The target is a resolvase/invertase-type recombinase catalytic domain-containing protein from Kribbella, possibly a single domain of it: MNPADDLDEELFDDVTRPLLVGYIRRGLLSTEDEIAELETDMAVFARLEGYSMGYTYVEYSERTSAALEALVASIGNQENVAVVIPSPLHFLSTAGPLNLRQAFEQATGARVHLLAL

The starting binder is a nanobody (VHH): EVQLVESGGGVVQPGGSLRLSCVASRITVSTTSMAWYRQTPGNQRDWLATIFPKDFLVYADSVKGRFTVSRDNAKNTVYLQMNSLRPEDTALYYCRDSSYDYWGQGTLVTVSS

Predicted structure:
Amino acid sequence: MNPADDLDEELFDDVTRPLLVGYIRRGLLSTEDEIAELETDMAVFARLEGYSMGYTYVEYSERTSAALEALVASIGNQENVAVVIPSPLHFLSTAGPLNLRQAFEQATGARVHLLAL
Amino acid sequence: EVQLVESGGGVVQPGGSLRLSCVASRITVSTTSMAWYRQTPGNQRDWLATIFPKDFLVYADSVKGRFTVSRDNAKNTVYLQMNSLRPEDTALYYCRDSSYDYWGQGTLVTVSS
């Protein structure tokens, strides 16, 4: 329990912290419990990288892109929104530019981070 | 109300190409996420591709590299260009919008020898 750490994080969030939202494709995971683990990792990433952690969108079905659609709609025209994904495989394929992160960033204005190296 | 009208389906030989059109009314295709789906008898509709505002495109692995999506904002129309067609691409093809979850009646594509 770290009360002082919580207070410090709240003060940073009030000043300049941009929003971080998560995206996960359930089909790439072995167990449902991994979603909660990834959400925890995303929250830690947000704290370490200077973000306020927001909603995590989970794509449960390979037969739709509904969660990705919701993610893009939630970004809209907002400034200082970024996205975190567990690895590049979690984004759907595109026929566009060579770099999937760059294509998404150009289209939405939101920076894309990968959780782990 | 939103209306989506698909067209351009037909019969084509394997290896051939077709371009499908989806003309929209009561929504603006440039500011809405638009998607293509297909359906074979007895099965649920399968997602193929989505075009987001500012032309961010995502494709299902089954059609990546063979199908491309584009739009013509002046005609309020989204296209599906299908190349290198295979018999398993035979299906009823639908377009869909994200705002109202509305579907057209579909256009039939038959790929046969």

The site on the target includes helical residues Ser65, Leu68, Glu69, Val72, Leu100, Ala103, Phe104 and Ala107, and loop residues Glu62, Arg63, Thr64, Leu92 and Ser93. At the start, the nanobody's framework meets the Arg63 to Ser65 stretch, CDR2 lies against the helices and the loop around Ser93, and CDR3 reaches Glu69. Residues are numbered sequentially along each chain, not by an antibody scheme. All structures and binding effects here are computed, and experiments would be needed to confirm them.

Step 1 makes two replacements in the binder, Ser33Asn + Arg96Asn. Ser33 in CDR1 has no steady target contact, while Arg96 in CDR3 forms a salt bridge with the target's Glu69. Predicted affinity falls sharply, and the variant has no reliable bound structure. Losing the positive charge opposite Glu69 is a plausible cause, though the larger side chain at 33 could also contribute.

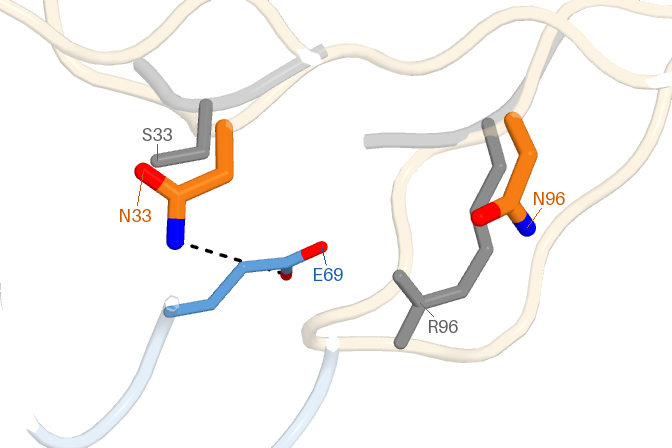
Ser33Asn + Arg96Asn near the target's Glu69, with old side chains in gray, new ones in orange and target residues in blue. These views use one predicted model apiece and draw its polar contacts as dashes; a bond that most other predictions lack is treated as absent in the text.

Step 2 returns to the starting design and changes that same CDR1 serine alone, with Ser33Ala. The result is a better predicted binder and becomes the best design so far. Ala33 lightly touches the target's Glu69, while the binder's Tyr59 loses its packing against Ala95. These contacts do little to explain the gain, though a small nonpolar side chain may settle more easily at the edge of the interface.

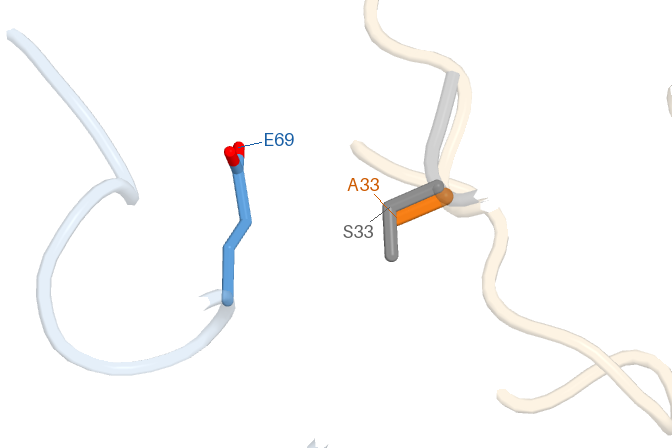
Ser33Ala beside the target's Glu69.

Step 3 adds Phe52Glu + Ser98Asn. Phe52 in CDR2 rests on the target's Leu68, Glu69 and Val72, and Ser98 in CDR3 hydrogen-bonds to Glu69 and packs against it. Computed binding goes down steeply, with no dependable placement on the target. Glutamate would put a negative charge against hydrophobic residues and next to another acid, which seems unfavorable, but its effect cannot be separated from that of Asn98.

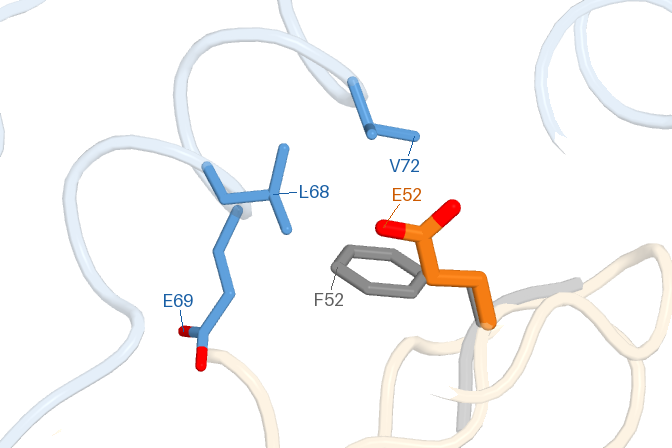
Phe52Glu, laid onto the earlier design's pose, with the target's Leu68, Glu69 and Val72.

Step 4 is Phe52Ile alone, exchanging the ring that covers Leu68, Glu69 and Val72 for a branched aliphatic group. This is a much poorer predicted binder, and its binding geometry is uncertain. Hydrophobicity by itself is evidently not enough here. Isoleucine probably lacks the reach and flat face with which phenylalanine spans this part of the helix.

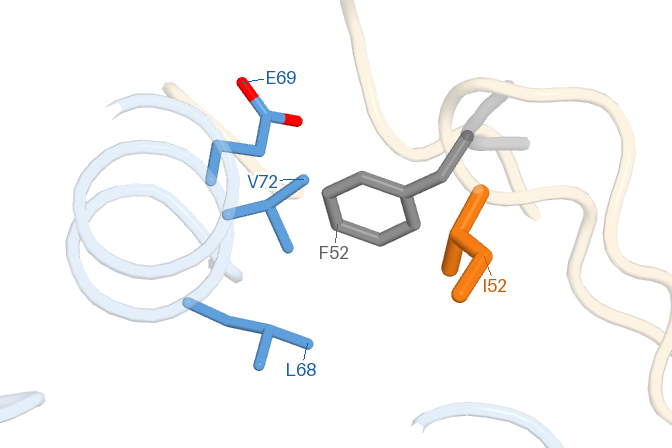
Phe52Ile against the target's Leu68, Glu69 and Val72.

In step 5 the replacements are Val58Ile + Ser99Thr. Val58 in CDR2 packs against the target's Leu68 and Leu92, and Ser99 in CDR3 makes no lasting contact. Predicted affinity is essentially unchanged, so neither replacement is kept. Ile58 touches Leu68 but not Leu92, and Thr99 also has no steady partner. There seems to be room for an extra carbon at 58, with no evident benefit from it.

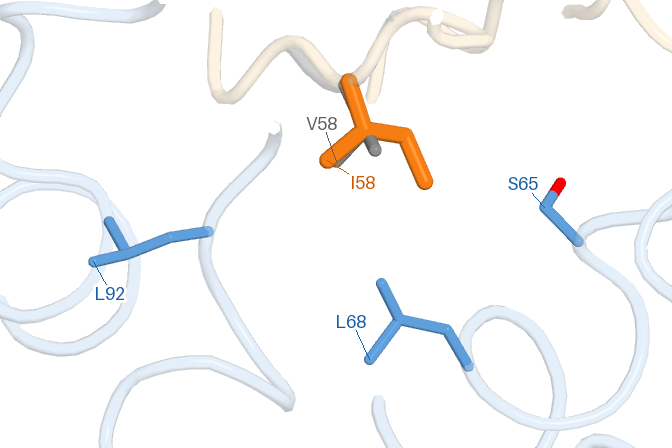
Val58Ile with the target's Ser65, Leu68 and Leu92.

Step 6 combines Leu57Ile + Tyr59Phe + Arg96Lys. Leu57 grazes the target's Leu100, Tyr59 by now has no steady contact, and Arg96 holds the salt bridge to Glu69. Predicted affinity increases, and all three replacements pass into the best design so far. The new contacts are light, with Ile57 at Leu100, Phe59 at Ser93 and Ala95, and Lys96 at Glu69. They offer no clear explanation, and no single replacement can take the credit. Unlike the asparagine of step 1, lysine does keep a positive charge near the target's acid.

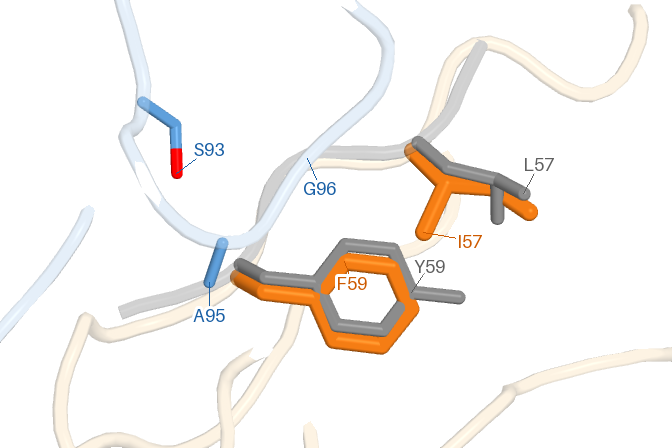
Tyr59Phe and Leu57Ile near the target's Ser93, Ala95 and Gly96.

Step 7 enlarges neighboring CDR2 residues with Phe52Trp + Pro53Leu. Phe52 lies on Leu68, Glu69 and Val72, and Pro53 just brushes the target's Ala107. Predicted affinity decreases greatly, and no convincing complex emerges. The indole may be too large for the space phenylalanine fills, or removing the proline may loosen the loop that presents it.

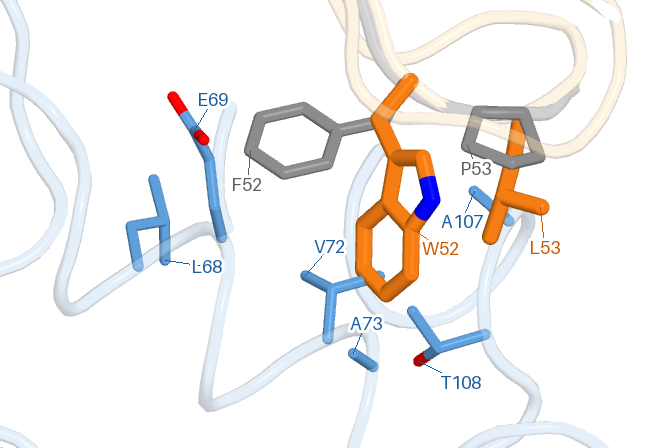
Phe52Trp + Pro53Leu, laid onto the earlier design's pose, with the target's Leu68, Glu69, Val72 and Ala107.

Step 8 brings in Thr50Asp + Phe52Leu + Lys54Arg, all in CDR2. Thr50 hydrogen-bonds to the target's Ser65 and packs on Glu69, Phe52 covers the adjoining helix surface, and Lys54 leans on Ala107. Computed binding goes far down, leaving the nanobody without a well-defined position. Asp50 would bring like charges together near Glu69, and Leu52 gives up the ring, so either could be responsible. Little can be learned about Arg54 in this company.

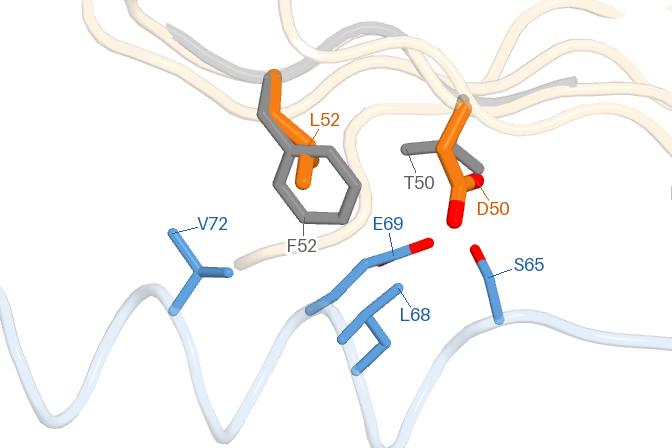
Phe52Leu and Thr50Asp, laid onto the earlier design's pose, with the target's Ser65, Leu68, Glu69 and Val72.

Step 9 tests Phe52Tyr + Phe56Tyr + Phe59Met. Alongside Phe52 on its helix, Phe56 packs against the target's Leu100, Ala103 and Phe104, while Phe59 only skims Ser93 and Ala95. The variant is a far poorer predicted binder, with no trustworthy bound arrangement. Each tyrosine adds a hydroxyl at a largely nonpolar contact, where it might be cramped or buried without a hydrogen-bond partner. The part played by Met59 is unknown.

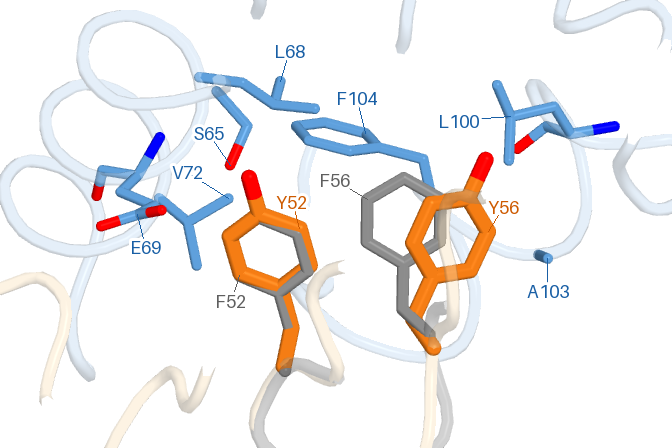
Phe56Tyr and Phe52Tyr, laid onto the earlier design's pose, with the target's Leu68, Val72, Leu100, Ala103 and Phe104.

Step 10 makes the single replacement Phe56Val, at the residue that spans Leu100, Ala103 and Phe104. Predicted affinity falls a long way. Val56 still packs on Ala103 but no longer on Leu100 or Phe104. Valine is nonpolar, so the likely problem is that it is too short to cover the patch.

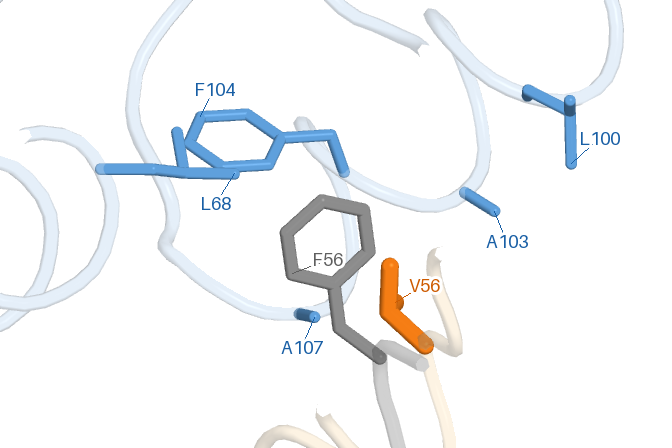
Phe56Val facing the target's Leu100, Ala103 and Phe104.

Step 11 pairs Val58Asp + Phe59Tyr. Val58 sits against the target's Leu68, and Phe59 has its faint contacts with Ser93 and Ala95. There is a large decrease in predicted affinity, and the bound orientation becomes unclear. Tyrosine occupied 59 in earlier designs that had a defined interface, so suspicion falls mainly on Asp58. Burying a carboxylate against leucine would cost it its surrounding water and offer little in return.

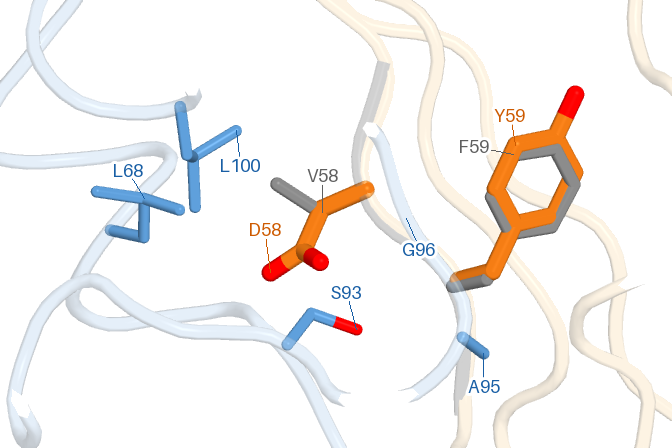
Val58Asp + Phe59Tyr, laid onto the earlier design's pose, with the target's Leu68, Ser93, Ala95 and Leu100.

Step 12, Phe52Arg, puts a positive charge in place of the ring that contacts Leu68, Glu69 and Val72. Computed binding goes down heavily, and no credible binding mode is found. Arginine could in principle pair with Glu69, but that apparently does not make up for the lost ring packing over Leu68 and Val72.

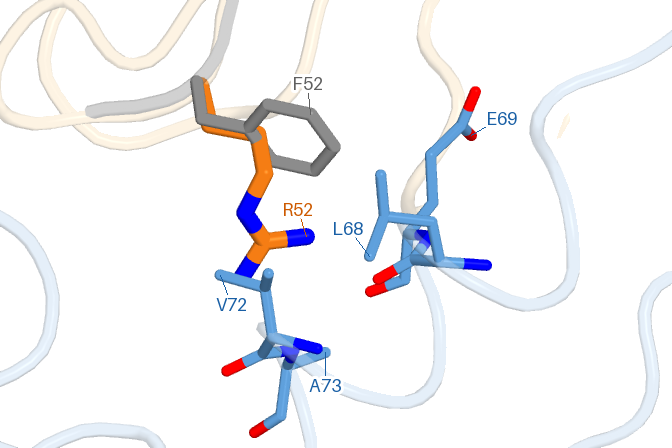
Phe52Arg, laid onto the earlier design's pose, with the target's Leu68, Glu69, Val72 and Ala73.

Step 13 is Thr50Gly, which removes the side chain that hydrogen-bonds to Ser65 and rests against Glu69. Predicted affinity falls markedly, and the complex cannot be modelled with confidence. Because this replacement stands alone, it shows that the position matters. The hydrogen bond and the packing are the likely reasons, although glycine may also make the binder's backbone more flexible.

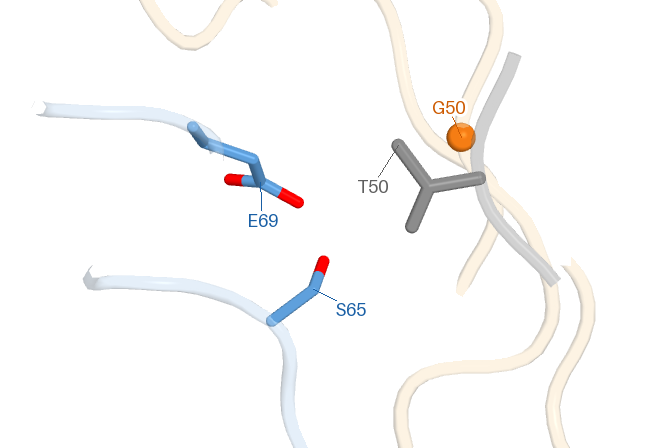
Thr50Gly opposite the target's Ser65 and Glu69.

Step 14 applies Pro53Val + Phe59Trp to two lightly engaged residues, Pro53 by the target's Ala107 and Phe59 by Ser93 and Ala95. This is a poorer predicted binder, though the drop is less severe than in the preceding step. Val53 has no steady contact, and Trp59 packs on the target's Thr94. That new packing is not enough to produce a net gain, perhaps because the proline helps to shape CDR2 or because the larger ring fits awkwardly.

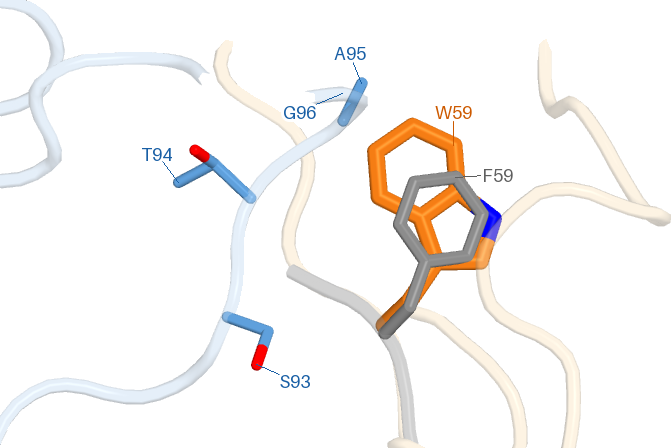
Phe59Trp along the target's Ser93, Thr94, Ala95 and Gly96.

Step 15 uses Phe52Tyr + Phe59Ser, changing the ring on Leu68, Glu69 and Val72 and the one beside Ser93 and Ala95. Predicted affinity decreases sharply, again without a reliable docked structure. Tyr52 is shared with step 9, which suggests that even an added hydroxyl fits badly here. Both variants also lose the ring at 59, however, so this remains an inference.

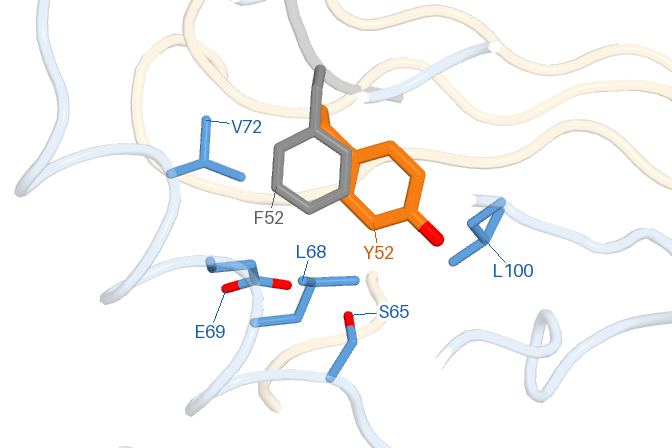
Phe52Tyr with the target's Ser65, Leu68, Glu69 and Val72.

Step 16 introduces Phe56Gly, taking away the side chain that lies on Leu100, Ala103 and Phe104. The design is a much poorer predicted binder, and its place on the target is unresolved. Valine at least kept a contact with Ala103, whereas glycine has no side chain to offer. Together the two results suggest that this patch needs substantial nonpolar cover.

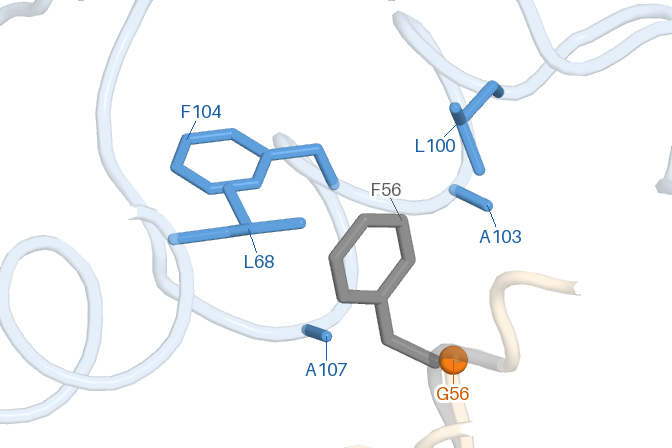
Phe56Gly, laid onto the earlier design's pose, with the target's Leu100, Ala103, Phe104 and Ala107.

Step 17 joins Phe52Ile + Phe56Tyr, altering the contact with Leu68, Glu69 and Val72 and the contact with Leu100, Ala103 and Phe104. Computed binding goes down by a wide margin, and no clear pose results. Ile52 had a similar effect alone in step 4 and could account for all of it. Tyr56 does not rescue the design, but its own effect is hidden.

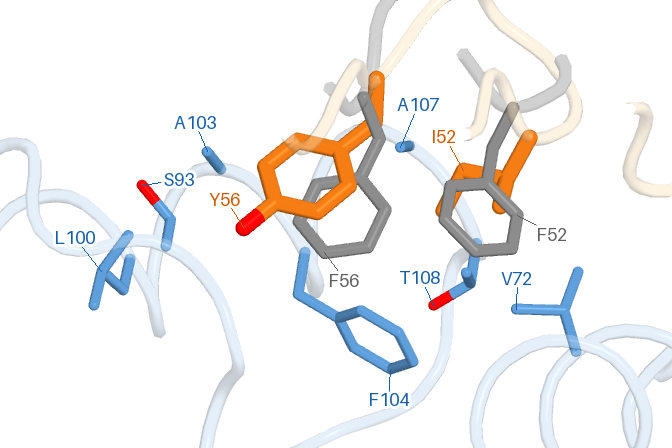
Phe56Tyr + Phe52Ile with the target's Val72, Leu100, Ala103 and Phe104.

Step 18 carries Thr50Lys + Phe52Leu + Phe56Trp. These replace the hydrogen-bond partner of the target's Ser65 and the rings that lie over Leu68 and Val72 and over Leu100 and Phe104. Predicted affinity falls steeply, and the modelled complex is too uncertain to read contacts from. Lysine may be too long for threonine's place, leucine lacks the flat ring, and tryptophan may crowd its patch. None can be blamed individually.

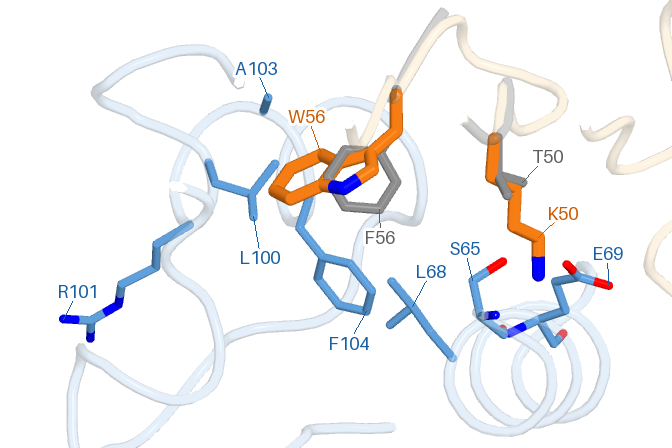
Phe56Trp and Thr50Lys, laid onto the earlier design's pose, with the target's Ser65, Glu69, Leu100, Ala103 and Phe104.

Step 19 makes Thr31Asp + Phe56Met. Thr31 in CDR1 has no steady target contact, and Phe56 covers Leu100, Ala103 and Phe104. Predicted affinity rises, and both replacements are kept. Met56 packs against the same target residues as the ring did, while Asp31 makes no steady contact. Methionine is long, nonpolar and flexible, so it can plausibly mold to a patch that valine and glycine cannot span. It is the likelier source of the gain, but an indirect effect of Asp31 cannot be excluded.

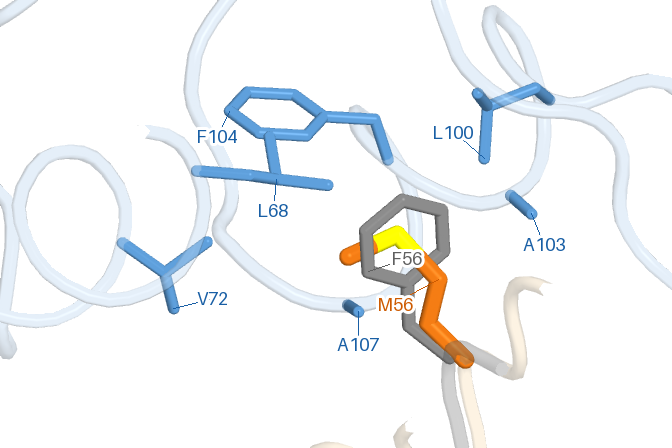
Phe56Met against the target's Leu100, Ala103, Phe104 and Ala107.

This design is the best overall. It carries Thr31Asp + Ser33Ala + Phe56Met + Leu57Ile + Tyr59Phe + Arg96Lys, has a confidently modelled interface, and is a far better predicted binder than the start.

Its sequence is: EVQLVESGGGVVQPGGSLRLSCVASRITVSDTAMAWYRQTPGNQRDWLATIFPKDMIVFADSVKGRFTVSRDNAKNTVYLQMNSLRPEDTALYYCKDSSYDYWGQGTLVTVSS

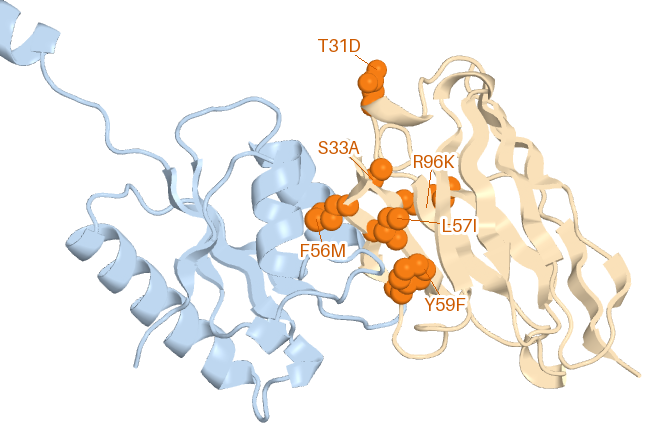
The whole final complex, with the target in pale blue, the binder in pale orange and the side chains that differ from the start as orange spheres.

Against this target, the predictions favor a nonpolar CDR2 surface fitted closely to the helices. Keep phenylalanine at binder position 52, over the target's Leu68, Glu69 and Val72. Every variant that changes it is a far poorer predicted binder, although only isoleucine and arginine are tested alone. Position 56 needs a nonpolar side chain long enough to cover Leu100, Ala103 and Phe104, with methionine in the best design and phenylalanine also serving. Position 58 suits valine, which in the final model packs on Leu68, Leu92 and Leu100, and it appears to tolerate isoleucine.

The predictions also favor keeping the polar contacts around this core. The binder's Thr50 hydrogen-bonds to Ser65, and the target's Glu69 takes a hydrogen bond from Ser98 and a salt bridge from position 96, supplied by Lys96 in the final model. A small alanine is favored nearby at 33. The binder's framework, never varied here, holds the target's Arg63 to Ser65 stretch. Tyr37 hydrogen-bonds to Thr64, Gln44 packs on Arg63, Asp46 forms a salt bridge with Arg63, and Trp47 lies along the stretch, hydrogen-bonding to the Arg63 backbone and to Ser65. At the rim, Lys54 rests on Ala107.

The changes to avoid are replacing Phe52, shrinking 56 to valine or glycine, and stripping the side chain from 50. On less direct evidence, the predictions also disfavor a charge at 50, an acid at 58, losing Pro53 and removing the positive charge at 96.